Designing an antibody Fv against the anti-sigma-factor antagonist from Ectothiorhodospiraceae

Target sequence: MSRAGGKQAQLESTGEAGRFQLSGDLSFETVPGLWAEAERLFRGSGDVELDLGAVARTDSAGLALLVALTRRAAQHDQAIRFCHFPEQLRAMARLSGLADFLQLAPEKA

Starting Fv, each chain numbered sequentially: VH: EVQLVQSGAEVKKPGASVKVSCEASGYTLTKSEMNWVRQATGQGPEWMGWMYSKRGSTGYAQKFQGRVTLTGDTSISTAYMELSSLRSEDTAVYYCARTNEDSDDFPGFYLDLWGRGTLVTVSS VL: DIVMTQSPSILSASVGDRVTITCRASQTIFLALAWYQQKPAEAPKLLIYKASTLYSGVPSRFSGSGSGTEFTLTISSLQPDDFGIYYCQQDLDLRINFGQGTKVEIK

Predicted complex (target, then binder):
């Protein structure tokens, strides 16, 4: 995978149990790698909190990733919660009828 | 061995309701979303909605909002589609179809297992 | 909603012919496209997902290509068992939209 001319994305542990951060650009080019990291990092983790505050750009591939992560968590009897959900993705989730499936938490007041 | 078994054909009058069942066999109903898709003679498939039985979540196509109710009973591995206020244009074959289960690849939302369909005829 | 448009509506071909069916999405769906085959009086069956990945058990004469807004399904050597209707479907999100179909008739 060349890094030249492209954006990058990462899924990383924050160092706190069950808390992770997603950063960079969410696209069909980056999402497969993020999925692979989620399979590795979330295995055996217990409940997951995924911080999206460092997501720079996203599109419908980002929404597809979050839906897939929610499916995976449910299949492993694992709760997943997203925080700092980007407004563009939130709007797409609502228009697609996916807000309840993703269990979107409101931003703290 | 893995299959979706649907209830039999129905004949209904306008204004009535129909409830079609879909029993999952050979896999766990809670592992993926169950979709309902209808197809009128000579037309393409028309997605009606999904239901995720693990959480009881649903999403409906705009056209069917308010008339369709998707439910499930995990104790008997069965999903249900109820369509109310039937009209003649609701005459179609109704399919249940599951969204693909998780895989090593990045998942999509393709329908990898379909029931055989239930013909619902609405006539006066 | 994402509108999926197929062409042609009807295709007549002989056994052994190379057959190509096209599908256009009203907006980019990247590689998120599935193809289905439907024989008379049967449910649709999945052939291809992610634009080009063959589903398990599907004969290698079937192939898919394309990305973005334009996609093709190709049957390299048409067999008698391949007649029926073919549908494309966007699988980018759970809103699921199908094309209107392409009927393949054996001449």
């Amino acid at each position: 995978m060349s890094r030249a001319g492209g954006k990058q994305a990462q899924l990383e542990s924050t160092g706190e149990a069950g808390r992770f951060q997603l950063s960079g650009d969410l696209s069909f080019e980056t999402v497969p790698g993020l999925w692979a990291e989620a399979e590795r990092l979330f295995r055996g983790s217990g409940d997951v909190e995924l911080d999206l505050g460092a997501v720079a750009r996203t599109d419908s591939a980002g929404l597809a990733l979050l839906v897939a992560l929610t499916r995976r968590a449910a299949q492993h009897d694992q709760a997943i919660r997203f925080c700092h959900f980007p407004e563009q993705l939130r709007a797409m989730a609502r228009l697609s009828g996916l807000a309840d499936f993703l269990q979107l938490a409101p931003e703290k007041a | 061995e893995v299959q979706l078994v649907q209830s039999g054909a129905e004949v209904k009058k306008p204004g009535a309701s129909v409830k079609v069942s879909c029993e999952a066999s050979g896999y766990t109903l809670t592992k993926s979303e169950m979709n309902w898709v209808r197809q009128a003679t000579g037309q393409g498939p028309e997605w009606m909605g999904w239901m995720y039985s693990k959480r009881g979540s649903t999403g409906y196509a705009q056209k069917f909002q308010g008339r369709v109710t998707l439910t499930g009973d995990t104790s008997i591995s069965t999903a249900y589609m109820e369509l109310s206020s039937l009209r003649s244009e609701d005459t179609a074959v109704y399919y249940c179809a599951r969204t693909n289960e998780d895989s090593d690849d990045f998942p999509g939302f393709y329908l990898d297992l379909w029931g055989r369909g239930t013909l619902v005829t609405v006539s006066s | 909603d994402i509108v999926m448009t197929q062409s042609p509506s009807i295709l007549s071909a002989s056994v052994g012919d190379r057959v190509t069916i096209t599908c256009r999405a009203s907006q980019t769906i990247f590689l998120a496209l599935a193809w289905y085959q439907q024989k008379p009086a049967e449910a649709p069956k999945l052939l291809i997902y992610k634009a080009s990945t063959l589903y398990s058990g599907v004969p290698s004469r079937f192939s898919g290509s394309g990305s973005g807004t334009e996609f093709t399904l190709t049957i390299s050597s048409l067999q008698p068992d391949d007649f029926g209707i073919y549908y494309c479907q966007q699988d980018l999100d759970l809103r699921i939209n199908f094309g209107q179909g392409t009927k393949v008739e054996i001449k």

All structures and outcomes here are model predictions, not experimental findings.

The first step is heavy-chain S32H in CDR-H1, where the serine grazes target Arg71. The variant is predicted to bind more weakly and is dropped. It yields no reliable pose, so contacts cannot explain the loss.

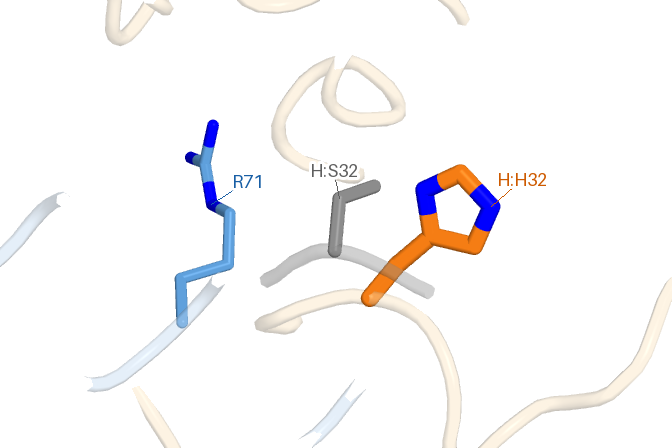
Heavy-chain S32H near target Arg71, with the old side chain gray, the new one orange and target residues blue. Throughout, dashed lines are the polar contacts of just the one model drawn; the text goes by what most predictions agree on, which may be fewer bonds.

The next step pairs S32H with heavy-chain E101Y in CDR-H3; both original residues only brush target Arg71. The pair is predicted to bind more tightly and becomes the working design. In a shifted pose, His32 grazes target Gln75, while Tyr101 packs against target Trp35, Arg72 and Gln75 and hydrogen-bonds to His76. Light-chain Asp91 also gains a salt bridge to target Arg71. Since S32H alone was unfavorable, the tyrosine probably drives the gain, its ring and hydroxyl suiting this mixed aromatic and polar surface.

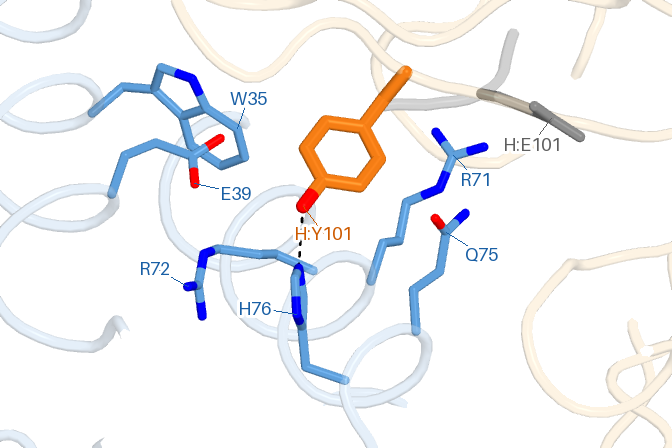
Heavy-chain E101Y with target Trp35, Glu39, Arg71, Arg72, Gln75 and His76.

Heavy-chain E33Q, Y101A and F106R come next. Glu33 forms a salt bridge with target Arg71, Tyr101 holds the contacts just described, and Phe106 lies against target Val31, Trp35, Ala64, Leu65 and Ala68. The combination is expected to reduce affinity sharply. The pose moves, Gln33 and Ala101 hardly reach the target, and Arg106 finds no lasting partner. A charge pair and both aromatic anchors disappear together, so their costs cannot be separated.

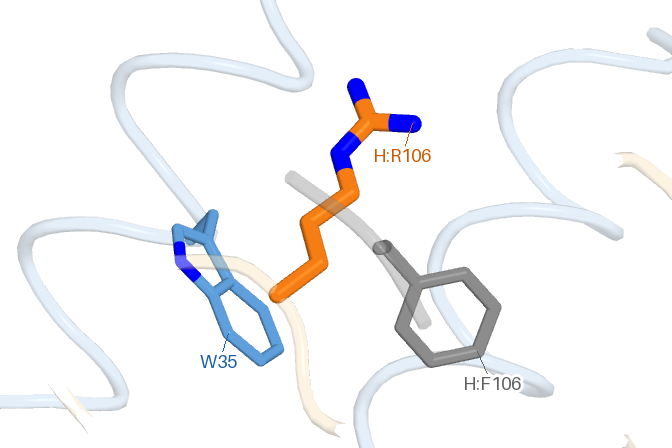
Heavy-chain F106R with target Trp35, the old binder overlaid on the new pose.

Heavy-chain Y52H in CDR-H2 is then tried with light-chain L94K in CDR-L3. Tyr52 rests on target Ala74, and Leu94 on target Val67, Arg71 and Phe101. This is a much poorer predicted binder, with no trustworthy pose. Lysine may be ill-suited to a hydrophobic site beside an arginine, but the histidine could also contribute.

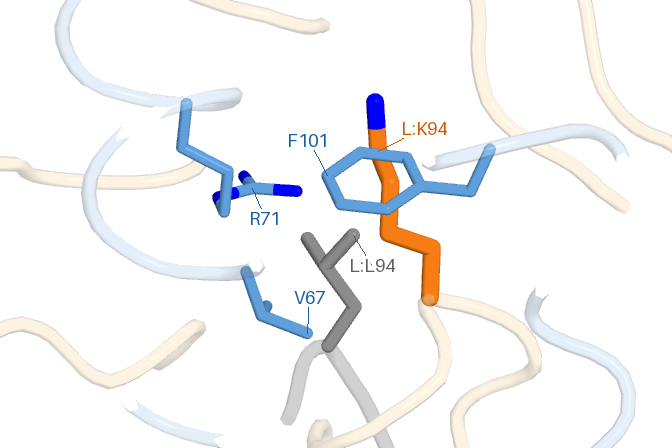
Light-chain L94K with target Val67, Arg71 and Phe101.

Light-chain D93L replaces a CDR-L3 aspartate that skims target Val67 and Leu98. It is predicted to stabilize the complex and joins the working design. Leu93 packs against target Leu63, Ala64, Val67 and Leu98. This helical surface is nonpolar, so leucine likely buries it without the cost of stripping water from a charge.

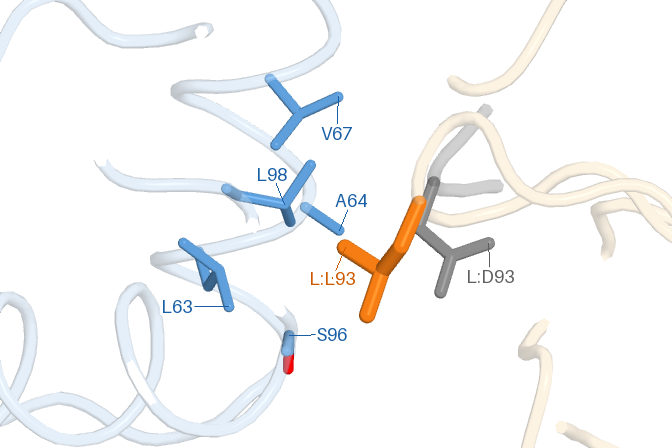
Light-chain D93L with target Leu63, Ala64, Val67, Ser96 and Leu98.

In CDR-H3, heavy-chain T99A and D105S alter a threonine lightly touching target Arg71 and Gln75 and an aspartate lightly touching target Trp35. Together they are predicted to bind far more weakly. Ala99 still grazes Gln75 and Ser105 still grazes Trp35, so the contacts do not account for so large a loss.

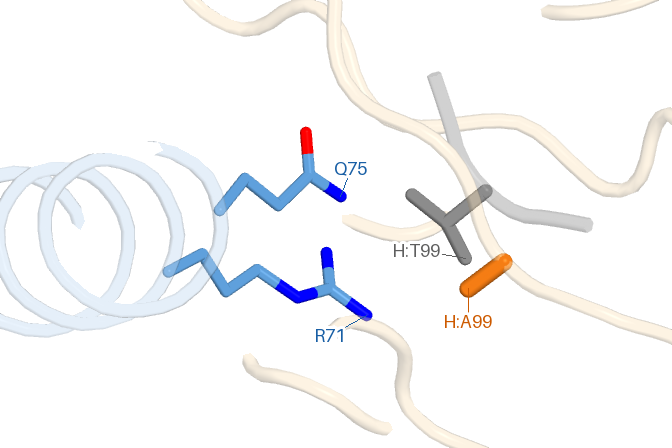
Heavy-chain T99A with target Arg71 and Gln75.

Light-chain L92W enlarges a residue that sits on target Ala64. The mutation is expected to reduce affinity. Trp92 additionally reaches target Phe28 and Ala61, but heavy-chain Phe106 loses Ala64, heavy-chain Lys54 loses its salt bridge to target Asp77, and heavy-chain Tyr52 loses a hydrogen bond to the target's Ala74 backbone. The bulky ring may win local contact by unsettling the heavy chain.

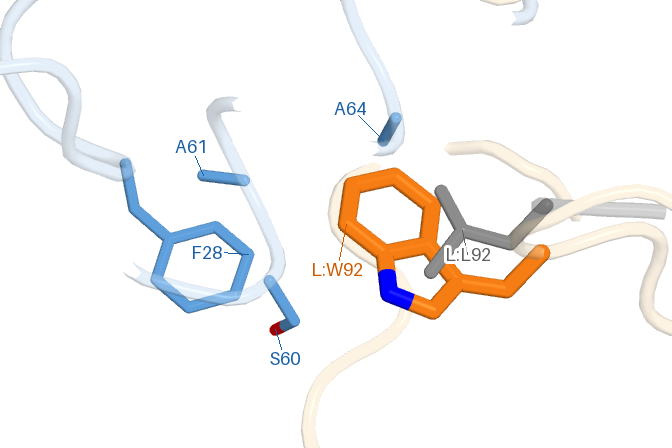
Light-chain L92W with target Phe28, Ser60, Ala61 and Ala64.

Light-chain L94M revisits the leucine against target Val67, Arg71 and Phe101. Predicted affinity is essentially unchanged, and leucine stays. Met94 keeps those partners and adds target Leu98, suggesting that either hydrophobic side chain fits.

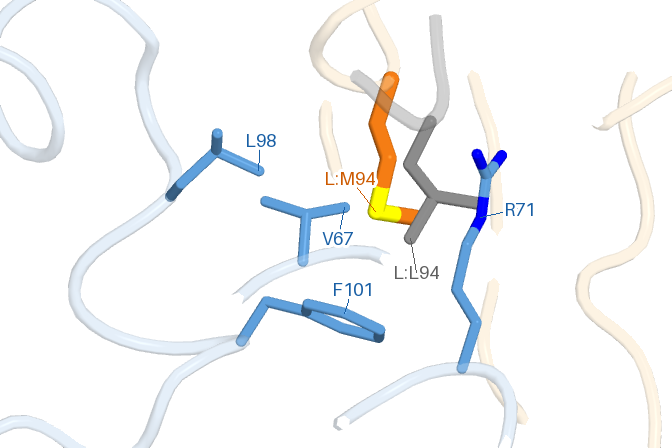
Light-chain L94M with target Val67, Arg71, Leu98 and Phe101.

Light-chain D91S changes the CDR-L3 aspartate paired with target Arg71. It is predicted to destabilize the complex severely. Ser91 makes no persistent contact, and heavy-chain Tyr101 loses its hydrogen bond to target His76. Arg71 probably needs this countercharge even with heavy-chain Glu33 present.

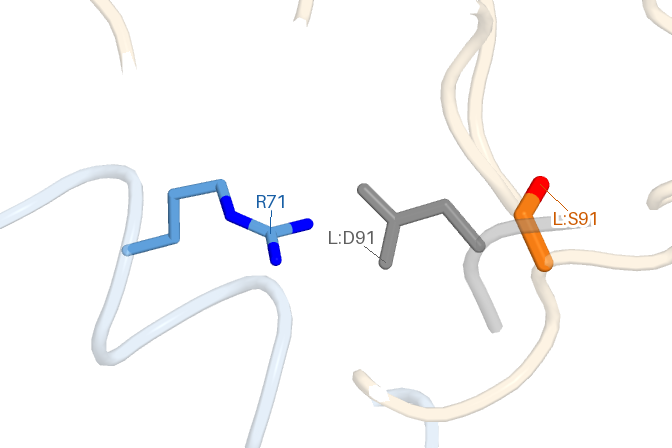
Light-chain D91S with target Arg71.

The following step combines heavy-chain S53P and D105S with light-chain I96W. Ser53 and Ile96 have no stable target partners, and Asp105 brushes target Trp35. The result is a poorer predicted binder. Pro53 remains out of contact, Ser105 forms a backbone hydrogen bond with Trp35, and Trp96 grazes target Arg71. These contacts leave the decline unexplained, although D105S also appeared in an earlier weakened variant.

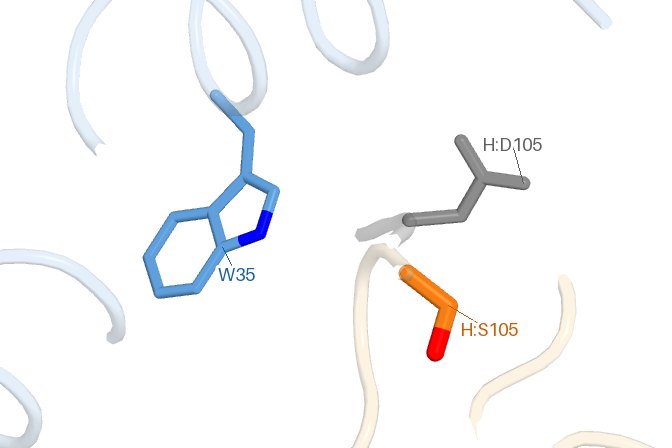
Heavy-chain D105S with target Trp35.

Light-chain L93M alters the leucine covering target Leu63, Ala64, Val67 and Leu98. The variant is predicted to bind about as tightly, and the working design stands. Met93 retains only Leu63 and Ala64, but light-chain Leu94 picks up Leu98, which may compensate.

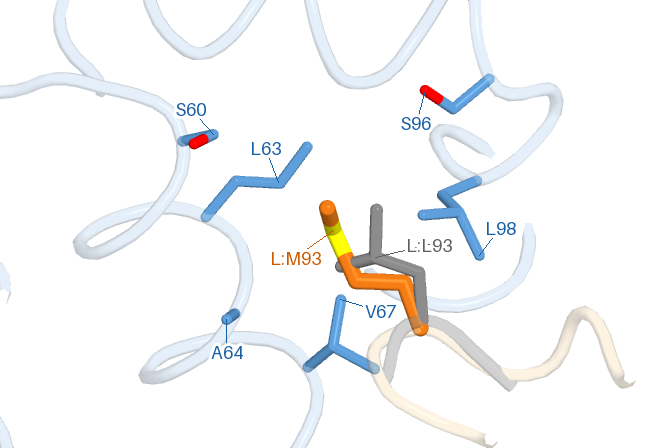
Light-chain L93M with target Ser60, Leu63, Ala64, Val67, Ser96 and Leu98.

Heavy-chain D105L is next combined with light-chain D91E and L93G, changing the light touch on target Trp35, the salt bridge to target Arg71 and the packing around target Leu63, respectively. The set is predicted to bind more weakly. Glu91 preserves the bridge and Leu105 still only brushes Trp35, whereas Gly93 merely skims target Val67 and Arg71. Lost hydrophobic packing is a plausible cause, though no mutation is isolated.

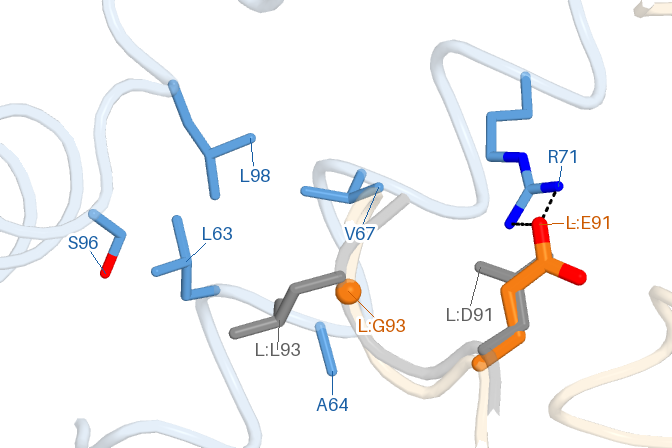
Light-chain L93G and D91E with target Leu63, Ala64, Val67, Arg71, Ser96 and Leu98.

Heavy-chain K54L and light-chain L93P replace the lysine paired with target Asp77 and that same packing leucine. They are expected to reduce affinity greatly. Leu54 has no settled contact, and Pro93 keeps only target Leu63. The missing salt bridge, reduced packing and proline's constraint on the loop could each matter.

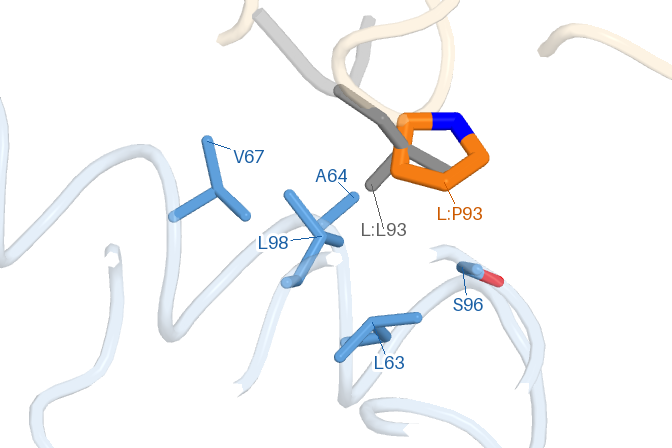
Light-chain L93P with target Leu63, Ala64, Val67, Ser96 and Leu98.

Another step brings together heavy-chain Y52I and T99A and light-chain I96W. Tyr52 packs on target Ala74 and hydrogen-bonds to its backbone, Thr99 brushes target Arg71 and Gln75, and Ile96 lacks a regular contact. The trio is expected to enhance affinity and becomes the working design. Ile52 packs against target Phe101, while Ala99 and Trp96 remain peripheral. Heavy-chain Lys54 now rests on Ala74, and heavy-chain Arg55 gains packing on target Thr70 and a hydrogen bond to the target's Ile80 backbone. The smaller isoleucine may let CDR-H2 settle closer, but none of these mutations is tested alone. Evidently T99A and I96W, both seen in weaker combinations, can be accommodated.

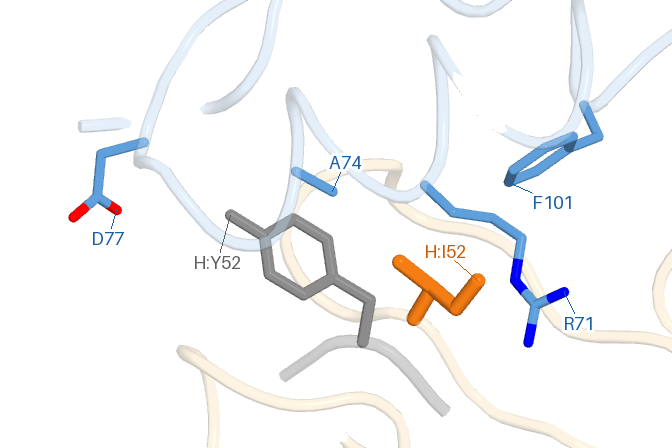
Heavy-chain Y52I with target Arg71, Ala74, Asp77 and Phe101.

Heavy-chain F106I is then paired with light-chain L94M. Phe106 spans target Val31, Pro32, Trp35, Ala64, Leu65 and Ala68, while Leu94 contacts target Val67, Arg71, Leu98 and Phe101. The pair is predicted to destabilize the complex. Ile106 holds only Pro32, whereas Met94 loses just Leu98. Because L94M was neutral earlier, the likelier cause is that isoleucine cannot cover the space the ring filled between the helices.

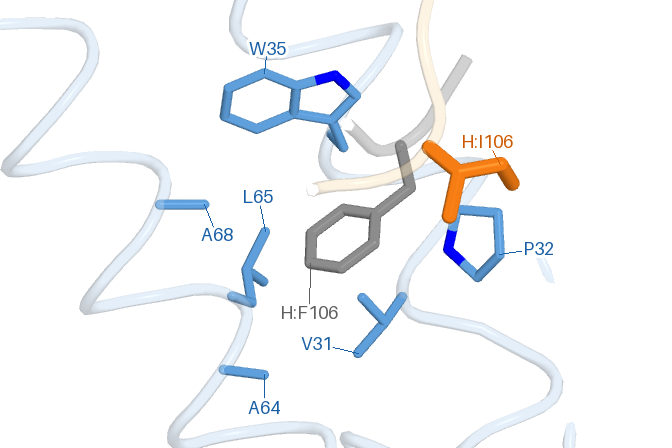
Heavy-chain F106I with target Val31, Pro32, Trp35, Ala64, Leu65 and Ala68.

Heavy-chain R55H, P107V and F109L follow. Arg55 packs on target Thr70 and Phe101 and hydrogen-bonds to the backbone of Ile80, Phe101 and Leu102; Pro107 rests on target Trp35 and Ala68, and Phe109 on target Arg71. This is a far poorer predicted binder. The pose shifts, His55 and Val107 disengage, and Leu109 stays on Arg71. Heavy-chain Asp104 also ends up near the like-charged target Glu39. Histidine probably lacks arginine's reach, and valine may reshape CDR-H3, but their effects are entangled.

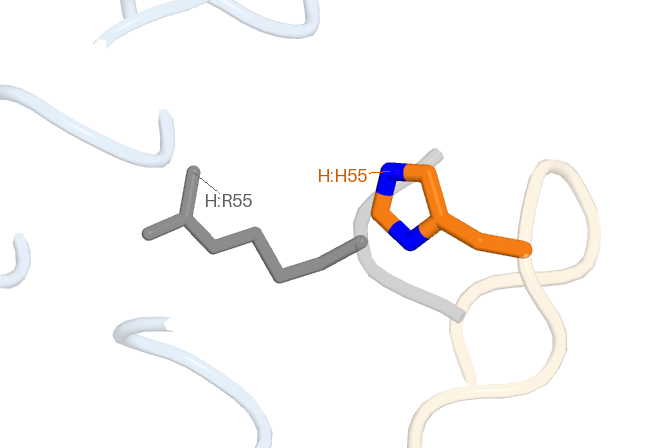
Heavy-chain R55H, with the old binder overlaid on the new pose and no target residue near enough to draw.

The best design overall carries heavy-chain S32H, Y52I, T99A and E101Y with light-chain D93L and I96W. It is predicted to bind far more tightly than the starting Fv, with a confidently modelled interface.

Final sequences: VH: EVQLVQSGAEVKKPGASVKVSCEASGYTLTKHEMNWVRQATGQGPEWMGWMISKRGSTGYAQKFQGRVTLTGDTSISTAYMELSSLRSEDTAVYYCARANYDSDDFPGFYLDLWGRGTLVTVSS VL: DIVMTQSPSILSASVGDRVTITCRASQTIFLALAWYQQKPAEAPKLLIYKASTLYSGVPSRFSGSGSGTEFTLTISSLQPDDFGIYYCQQDLLLRWNFGQGTKVEIK

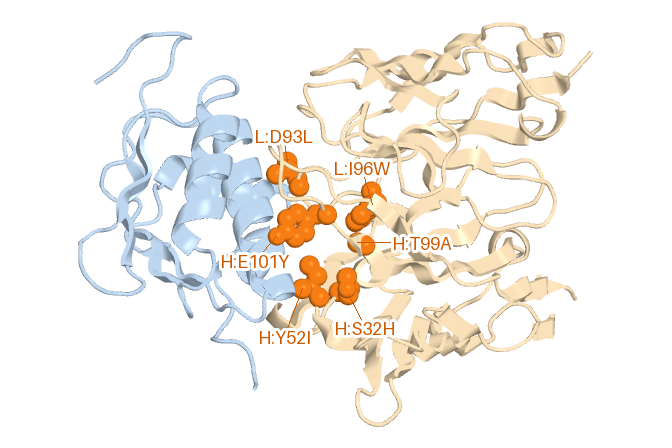
The final complex, with the target pale blue, the binder pale orange and side chains that differ from the start as orange spheres.

The predictions favor acidic partners for target Arg71, most clearly at light-chain 91, alongside heavy-chain Glu33. Around target Trp35 they favor aromatic rings: heavy-chain Tyr101 toward His76, and heavy-chain Phe106 on the nonpolar surface beside Ala64 and Ala68. Target Leu63, Val67, Leu98 and Phe101 suit leucine or methionine at light-chain 93 and 94. In CDR-H2, the preferred arrangement has Ile52 against target Phe101, Lys54 paired with target Asp77 and Arg55 reaching the target backbone, though this evidence comes from combined mutations.

The predictions argue against removing the charge at light-chain 91, putting aspartate at 93 or enlarging 92 to tryptophan. With less certainty, they also disfavor glycine or proline at light-chain 93, lysine at light-chain 94, and replacing heavy-chain Asp105 or Phe106. Extra contact at one position is no guarantee of better predicted affinity when contacts elsewhere are lost.